Researcher: The target is cytokinin riboside 5'-monophosphate phosphoribohydrolase: MAHDMTAADKPRPDHRKGPVRLRGAQRPTSTTDQRLLDSRGPSDWVHTDPWRVLRIQSEFVEGFGALAELGPAVSIFGSARTKPDDPMYEAGRQIAAKLCGEGYAVITGGGPGAMEAANRGASECGGVSVGLGIELPHEQGMNEWVDLGINFRYFFVRKTMFVKYAQGYVVLPGGFGTMDELFEALTLVQTQKITSFPIVLFGTEYWGGLIDWLRTTMLTDGKIGQPDIDMLHLTDDVDEAVAWFVAKDS

The starting minibinder is: RRRFSINSPEFDELMDRNQELSAELFKFMAEQGVSDVEELDIDDPELKELIAKLEEVLGEFEELFQ

Computed backbone of the complex, before any changes:
Amino acid sequence: MAHDMTAADKPRPDHRKGPVRLRGAQRPTSTTDQRLLDSRGPSDWVHTDPWRVLRIQSEFVEGFGALAELGPAVSIFGSARTKPDDPMYEAGRQIAAKLCGEGYAVITGGGPGAMEAANRGASECGGVSVGLGIELPHEQGMNEWVDLGINFRYFFVRKTMFVKYAQGYVVLPGGFGTMDELFEALTLVQTQKITSFPIVLFGTEYWGGLIDWLRTTMLTDGKIGQPDIDMLHLTDDVDEAVAWFVAKDS
Amino acid sequence: RRRFSINSPEFDELMDRNQELSAELFKFMAEQGVSDVEELDIDDPELKELIAKLEEVLGEFEELFQ
């Protein structure tokens, strides 16, 4: 939540409307200053902070407005560290280009590496290349292949957009951020908040260990069911990955 | 037709409510002549009513991602 306290916290940050100033007679007791120091406790402030509500909603407004006419799309995730000479960079680029050829927009987190590769593939194909980034004080910005970019301060707003506007995910090898998006989608499907969400895990050598662990540990211990694993499609084949989204209605 | 929605009816309804309230916020900002929510008059009674509705919907969204 520290990221919500940027320069945009004017004209009154949510947590700065805390207790009443104890030296009211000593300072001008403008209604603004009095409001900042007023008698309501910090917990009451958290539940009644109108600026947080408005800032969150403005991000939903921006996301909805920018993505309203996107059409069918696939979200592609992967490591920010994937170098252009890595085979997974080219795989991500080719998957995105082929999805573009099938009429899908491509959505990424907008960063470098595998995300850049996917945005590049869509852009070079003449398709719609979307980046949904994180607004951080030291953020470097979107990769050069993003045609439509939105930065979010609130992670759940950004996550909502990845899910709402995508027909499913392609997940290239990646780190904790990639895992976060993968397991978010898995949880939503498992809890029946989403009725169907195709997920391709690209790179069987990279993802095989995870799948084995899910089977031998989570499944065996009863923490997940076999259908939860069965929704994951592992492949090393670019055409197979793309076909996972396309074949059902032709 | 299969491309339009893979979400539950509950998720779609929540999204529709959020989009309706988003349109109300845009309209309110336009009426006050502002392009940034931080420029709004937070003490406006009509805005307070909108904020209450937004808080309810946003709470439901936060629960989805827990």

Where does it sit?

Modeller: Its two helices lie against a target helix bearing V53, L54, Q57, F60, V61 and F64, while its N-terminal loop runs beside target K193 to F197. Every structure and outcome here is a computational prediction, not a measurement. Each design is compared with the template, the best one so far.

Researcher: What happens with I6→L in the binder's N-terminal loop and N18→V in helix 1?

Modeller: That design ranks far worse, with no reliable pose. Binder I6 lies against target Q167, S196 and F197, while binder N18 hydrogen-bonds to target Q57. Valine cannot form that side-chain bond, a plausible cost, though either substitution could be responsible.

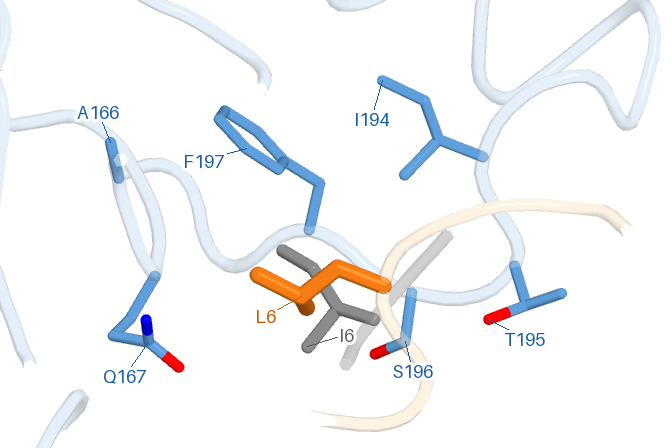
I6→L near target Q167, S196 and F197, with the old side chain gray, the new one orange and the target's residues blue. Each close-up shows one of several predicted models, with close polar atoms joined by dashes; the text counts only contacts that most of the models share.

Researcher: And Q19→W in helix 1 with L54→R in helix 2?

Modeller: They are predicted to impair binding severely. Binder Q19 rests on target F64, and binder L54 on target V53 and Q57. The variant cannot be placed confidently, but added bulk at the first spot or a charge beside valine at the second might interfere.

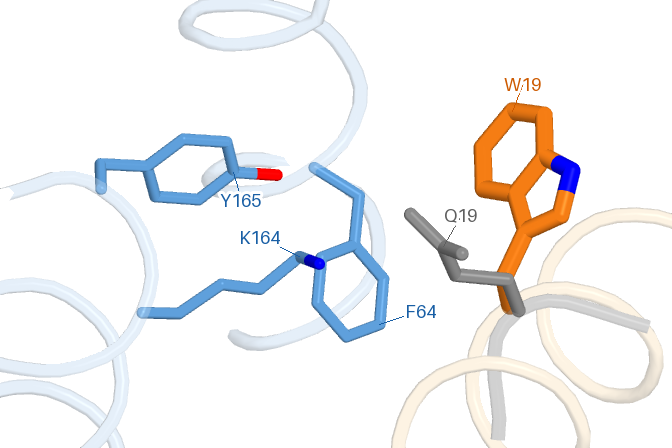
Q19→W, overlaid on the template's pose, near target F64, K164 and Y165.

Researcher: What about L54→I and E60→K, both in helix 2?

Modeller: This pair ranks better and gives the new template. Isoleucine keeps the hydrophobic contact with target V53 and Q57, and neither side chain at binder position 60 steadily touches the target. Binder S22 gains target F64 and binder L47 gains target L54, while binder F61 loses target F60. The helices may settle differently, but neither substitution can be credited alone.

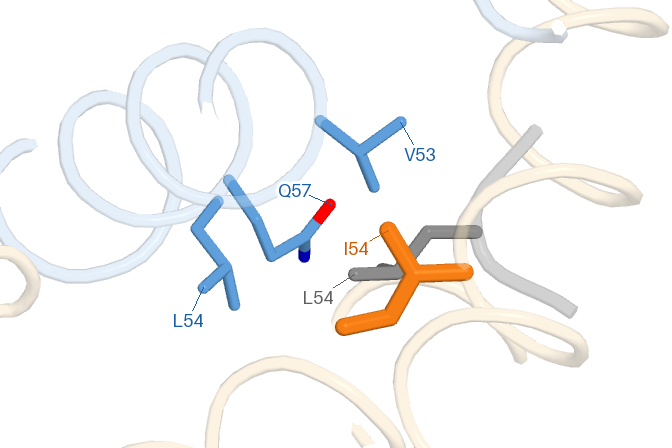
L54→I beside target V53, L54 and Q57.

Researcher: How do F11→Y in helix 1 and E62→Y in helix 2 fare?

Modeller: They are expected to enhance affinity, and both carry forward. In the template, binder E62 rests on target W45, close to the like charge of target D44. Tyrosine removes that charge and lies against target F156, so relieved repulsion and aromatic packing may both help. Binder position 11 only grazes the target with either ring.

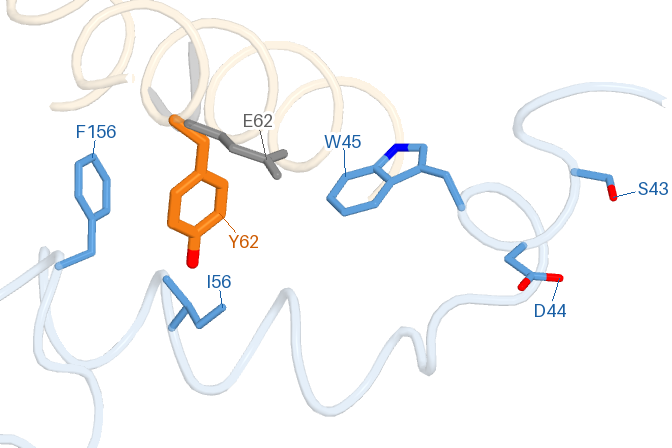
E62→Y among target D44, W45 and F156.

Researcher: Take N18→Y in helix 1, L40→Q in the connecting loop, and G59→S and L64→I in helix 2.

Modeller: The design ranks far worse and has no dependable pose. In the template, binder N18 bonds to target Q57 and fits against target F60 and F64, where tyrosine may be too large. Binder L64 contacts target K193, and the other two positions only brush the target. The four effects cannot be separated.

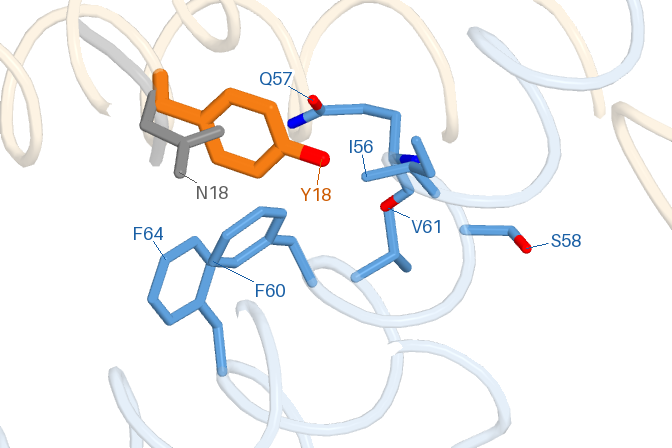
N18→Y, overlaid on the template's pose, near target Q57, F60 and F64.

Researcher: What of L25→Y in helix 1 with F61→P in helix 2?

Modeller: Binding is predicted to be greatly impaired, and the pose is uncertain. Binder L25 normally meets target L54 and Q57, and binder F61 covers target F156 and T160. Proline removes that ring and lacks the backbone NH a helix needs, making it a natural suspect.

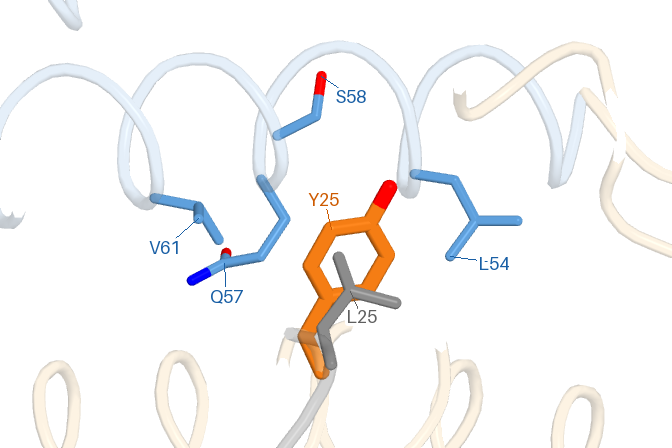
L25→Y, overlaid on the template's pose, near target L54, Q57, S58 and V61.

Researcher: Suppose L25→Y comes with N7→Y in the N-terminal loop.

Modeller: That ranks worse than the template. Binder Y25 adds hydrogen bonds to target S58 and the backbone of target L54. Binder Y7 keeps the contact with target I194 and bonds to the backbone of target V163 and K164. However, the pose shifts, and binder N18, V37 and I51 each lose an interaction. The new bonds seem not to repay the disturbed fit.

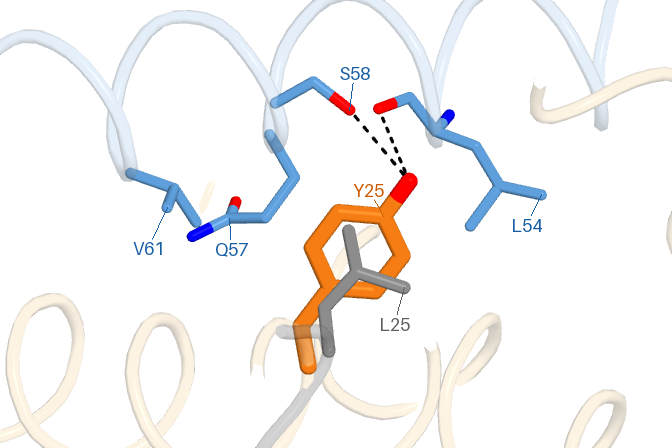
L25→Y near target L54, Q57, S58 and V61, with the old binder overlaid on the new pose.

Researcher: How about Y11→Q in helix 1 and L40→W in the connecting loop?

Modeller: Affinity is expected to be much reduced, and no trustworthy pose emerges. Binder Y11 only skims target V163, K164 and K193, as binder L40 does target W51 and L54. Such light contacts do not explain the result.

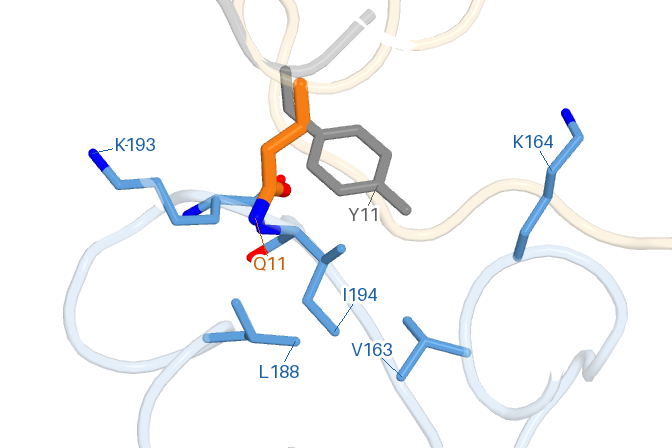
Y11→Q, overlaid on the template's pose, near target V163, K164 and K193.

Researcher: And N18→R in helix 1 with I42→M in the connecting loop?

Modeller: These rank far worse, again without a credible pose. Binder I42 normally sits on target P50 and W51, and methionine is a more flexible replacement. Arginine puts a long, charged side chain where binder N18 fits between target Q57, F60 and F64. Like the valine and tyrosine designs, this suggests a preference for asparagine, though it never changes alone.

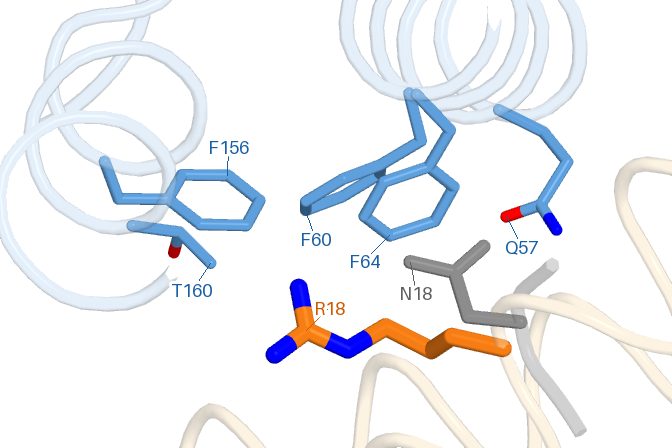
N18→R beside target Q57, F60 and F64.

Researcher: What do F26→L in helix 1 and L58→N in helix 2 do?

Modeller: They are predicted to impair binding. Binder position 26 still reaches target V61, and binder S5 gains a backbone hydrogen bond to target T195. But where binder L58 sits firmly on target I56 and F60, asparagine makes only glancing contact. A polar amide probably suits that greasy patch poorly.

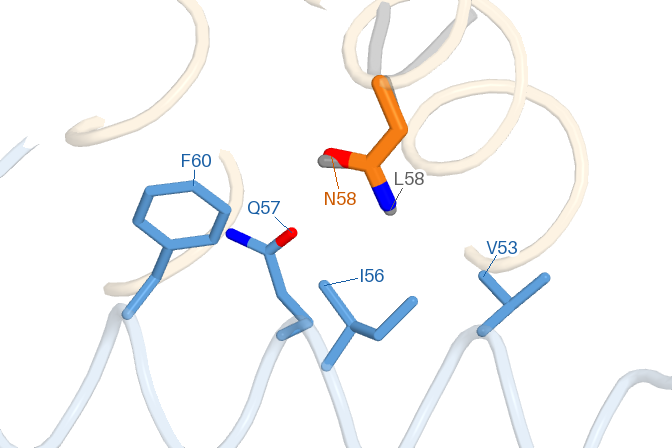
L58→N among target V53, I56, Q57 and F60.

Researcher: What about Q19→Y in helix 1 and D36→W in the connecting loop?

Modeller: The result ranks far worse. Tyrosine keeps the contact with target F64, and tryptophan reaches target R21 and L22 from a position that had no steady partner. These contacts leave the drop unexplained.

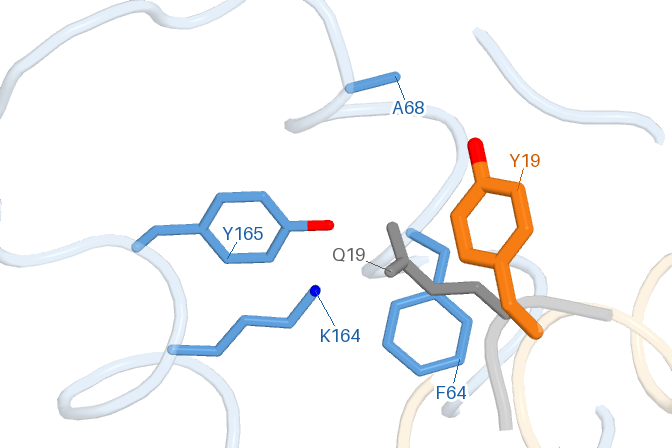
Q19→Y near target F64, K164 and Y165.

Researcher: How does I6→D in the N-terminal loop fare with E55→A in helix 2?

Modeller: Together they are expected to enhance affinity, and the design becomes the template. Binder position 6 keeps its hydrogen bonds to target T195, made through a backbone that aspartate also supplies. Binder position 55 trades target W45 for V46 while keeping V53, and binder L58 picks up target V53. A small nonpolar side chain may let the helix nestle closer there.

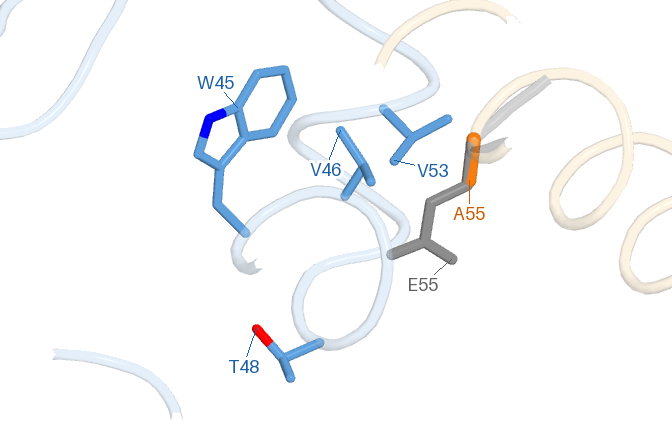
E55→A beside target W45, V46 and V53.

Researcher: Consider Q19→V and L25→Q in helix 1, I42→V in the connecting loop, and A55→M in helix 2.

Modeller: They are predicted to impair binding sharply. Binder V19 still meets target F64. Binder Q25 bonds to target S58 and the backbone of target L54, but gives up leucine's packing on target L54 and V61. Binder V42 loses target P50, binder M55 loses target V46, and binder I51 and L58 both leave target V53. The widespread loss of hydrophobic contact probably outweighs the new bonds.

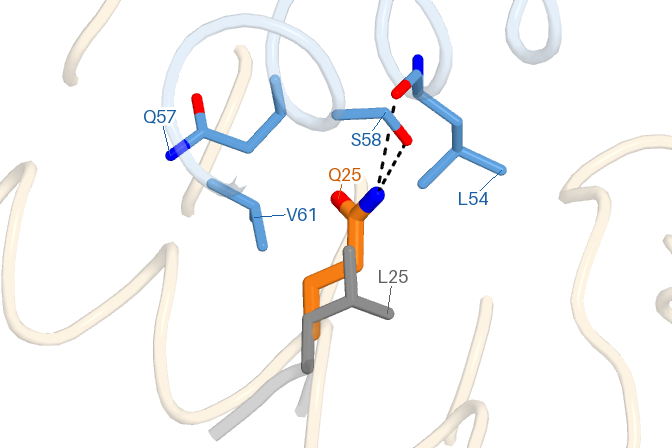
L25→Q near target L54, Q57, S58 and V61.

Researcher: And R2→P and N7→R in the N-terminal loop, L40→V in the connecting loop, and F65→L in helix 2?

Modeller: This design ranks better, so all four enter the template. Binder R2 hardly reaches target Q167, whereas proline settles against target P72, E102, G103 and Y104. Binder R1 and R3 gain backbone hydrogen bonds to target A247 and Y104, respectively. Binder R7 keeps target I194 and bonds to the backbone of target V163, K164 and A166, whose carbonyls would suit arginine. Binder V40 rests on target W51. A better-anchored N-terminus may outweigh the losses, chiefly binder F65's packing on target T160, V163, E184 and L188, which leucine largely gives up.

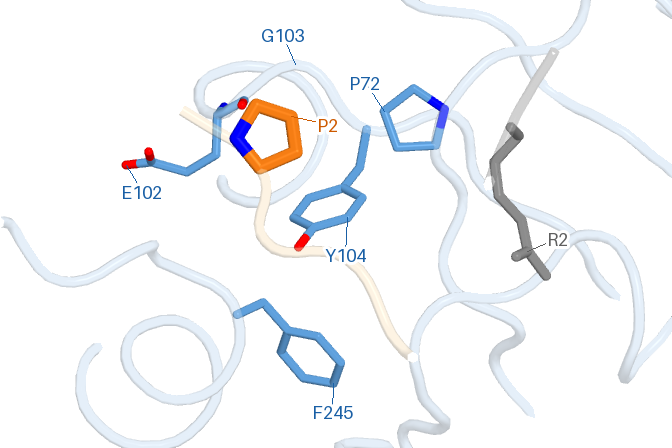
R2→P near target P72, E102, G103 and Y104, with the old binder overlaid on the new pose.

Researcher: What happens with Q19→A in helix 1 and E38→A in the connecting loop?

Modeller: A large reduction in affinity is expected. Binder A19 still touches target F64, but binder A38 merely brushes target W51, and glutamate's salt bridge with target R55 disappears. Losing that charge pair is a likely contributor, although it is not isolated.

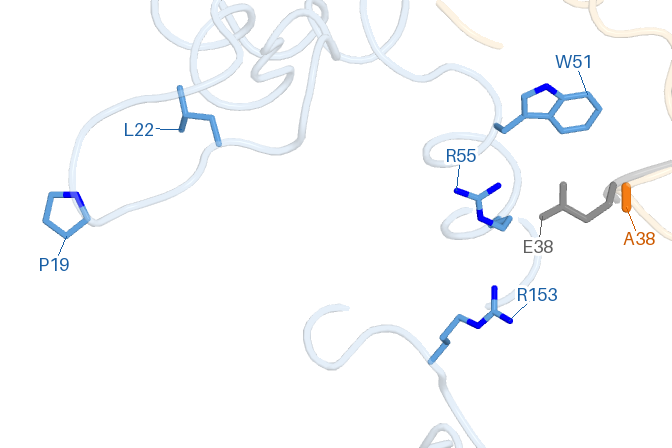
E38→A near target W51 and R55.

Researcher: What about R7→E in the N-terminal loop, F26→Y in helix 1, and E38→Q and I42→F in the connecting loop?

Modeller: That combination ranks far worse. Binder E7 loses arginine's three backbone partners, and neutral Q38 loses the salt bridge to target R55. Binder R1 and P2 also shed contacts. Binder Y26 stays on target V61, and binder F42 spreads from target W51 onto P50 and L54, apparently without compensating.

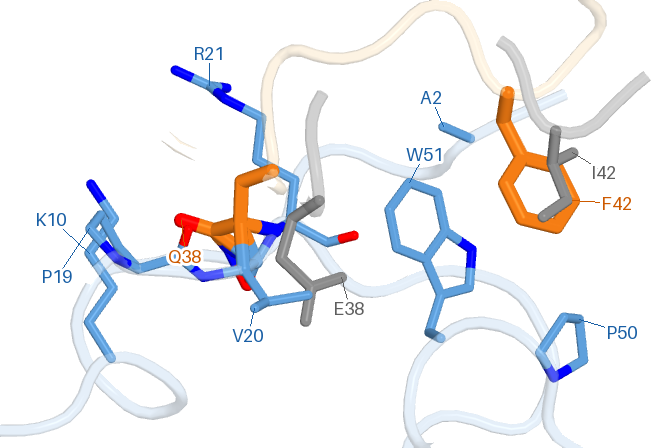
E38→Q and I42→F near target P19, V20, P50 and W51.

Researcher: Which design is best overall?

Modeller: The one carrying R2→P, I6→D, N7→R, F11→Y, L40→V, L54→I, E55→A, E60→K, E62→Y and F65→L. It ranks far better than the start, with a confidently predicted interface: RPRFSDRSPEYDELMDRNQELSAELFKFMAEQGVSDVEEVDIDDPELKELIAKIAEVLGKFYELLQ

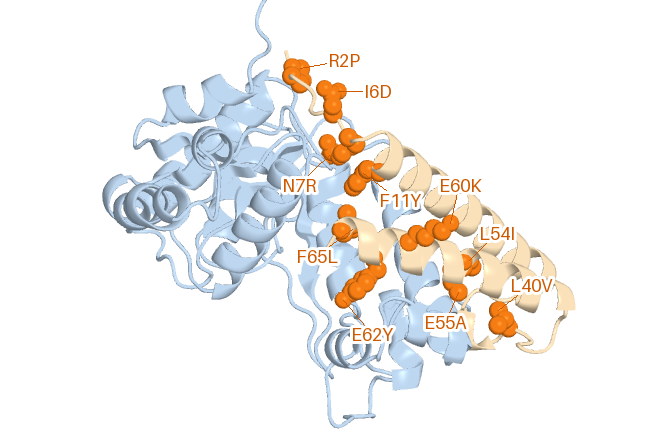
The whole final complex, with the target pale blue, the binder pale orange and side chains that differ from the start as orange spheres.

Researcher: So what does this target want from a binder?

Modeller: The predictions favor a hydrophobic core with a few well-placed polar partners, though grouped substitutions make each preference an inference. Binder L25, I51, I54, A55 and L58 supply aliphatic side chains for the target surface from V53 to V61, and binder F61 and Y62 set aromatic rings against target F156. Binder N18 and S22 hydrogen-bond to target Q57, while binder E38 offers an acid to target R55. In the binder's N-terminal loop, the favored arrangement has P2 by target Y104, R7 bonding to the backbone around target K164, and main-chain pairing with target K193 and T195.

The predictions argue against proline within helix 2, polar side chains at binder positions 25, 54 and 58, an acid at 7, and removing the acid at 38. Every design replacing binder N18 or Q19 ranks far worse, so both are best retained, although the contacts do not explain the preference for Q19.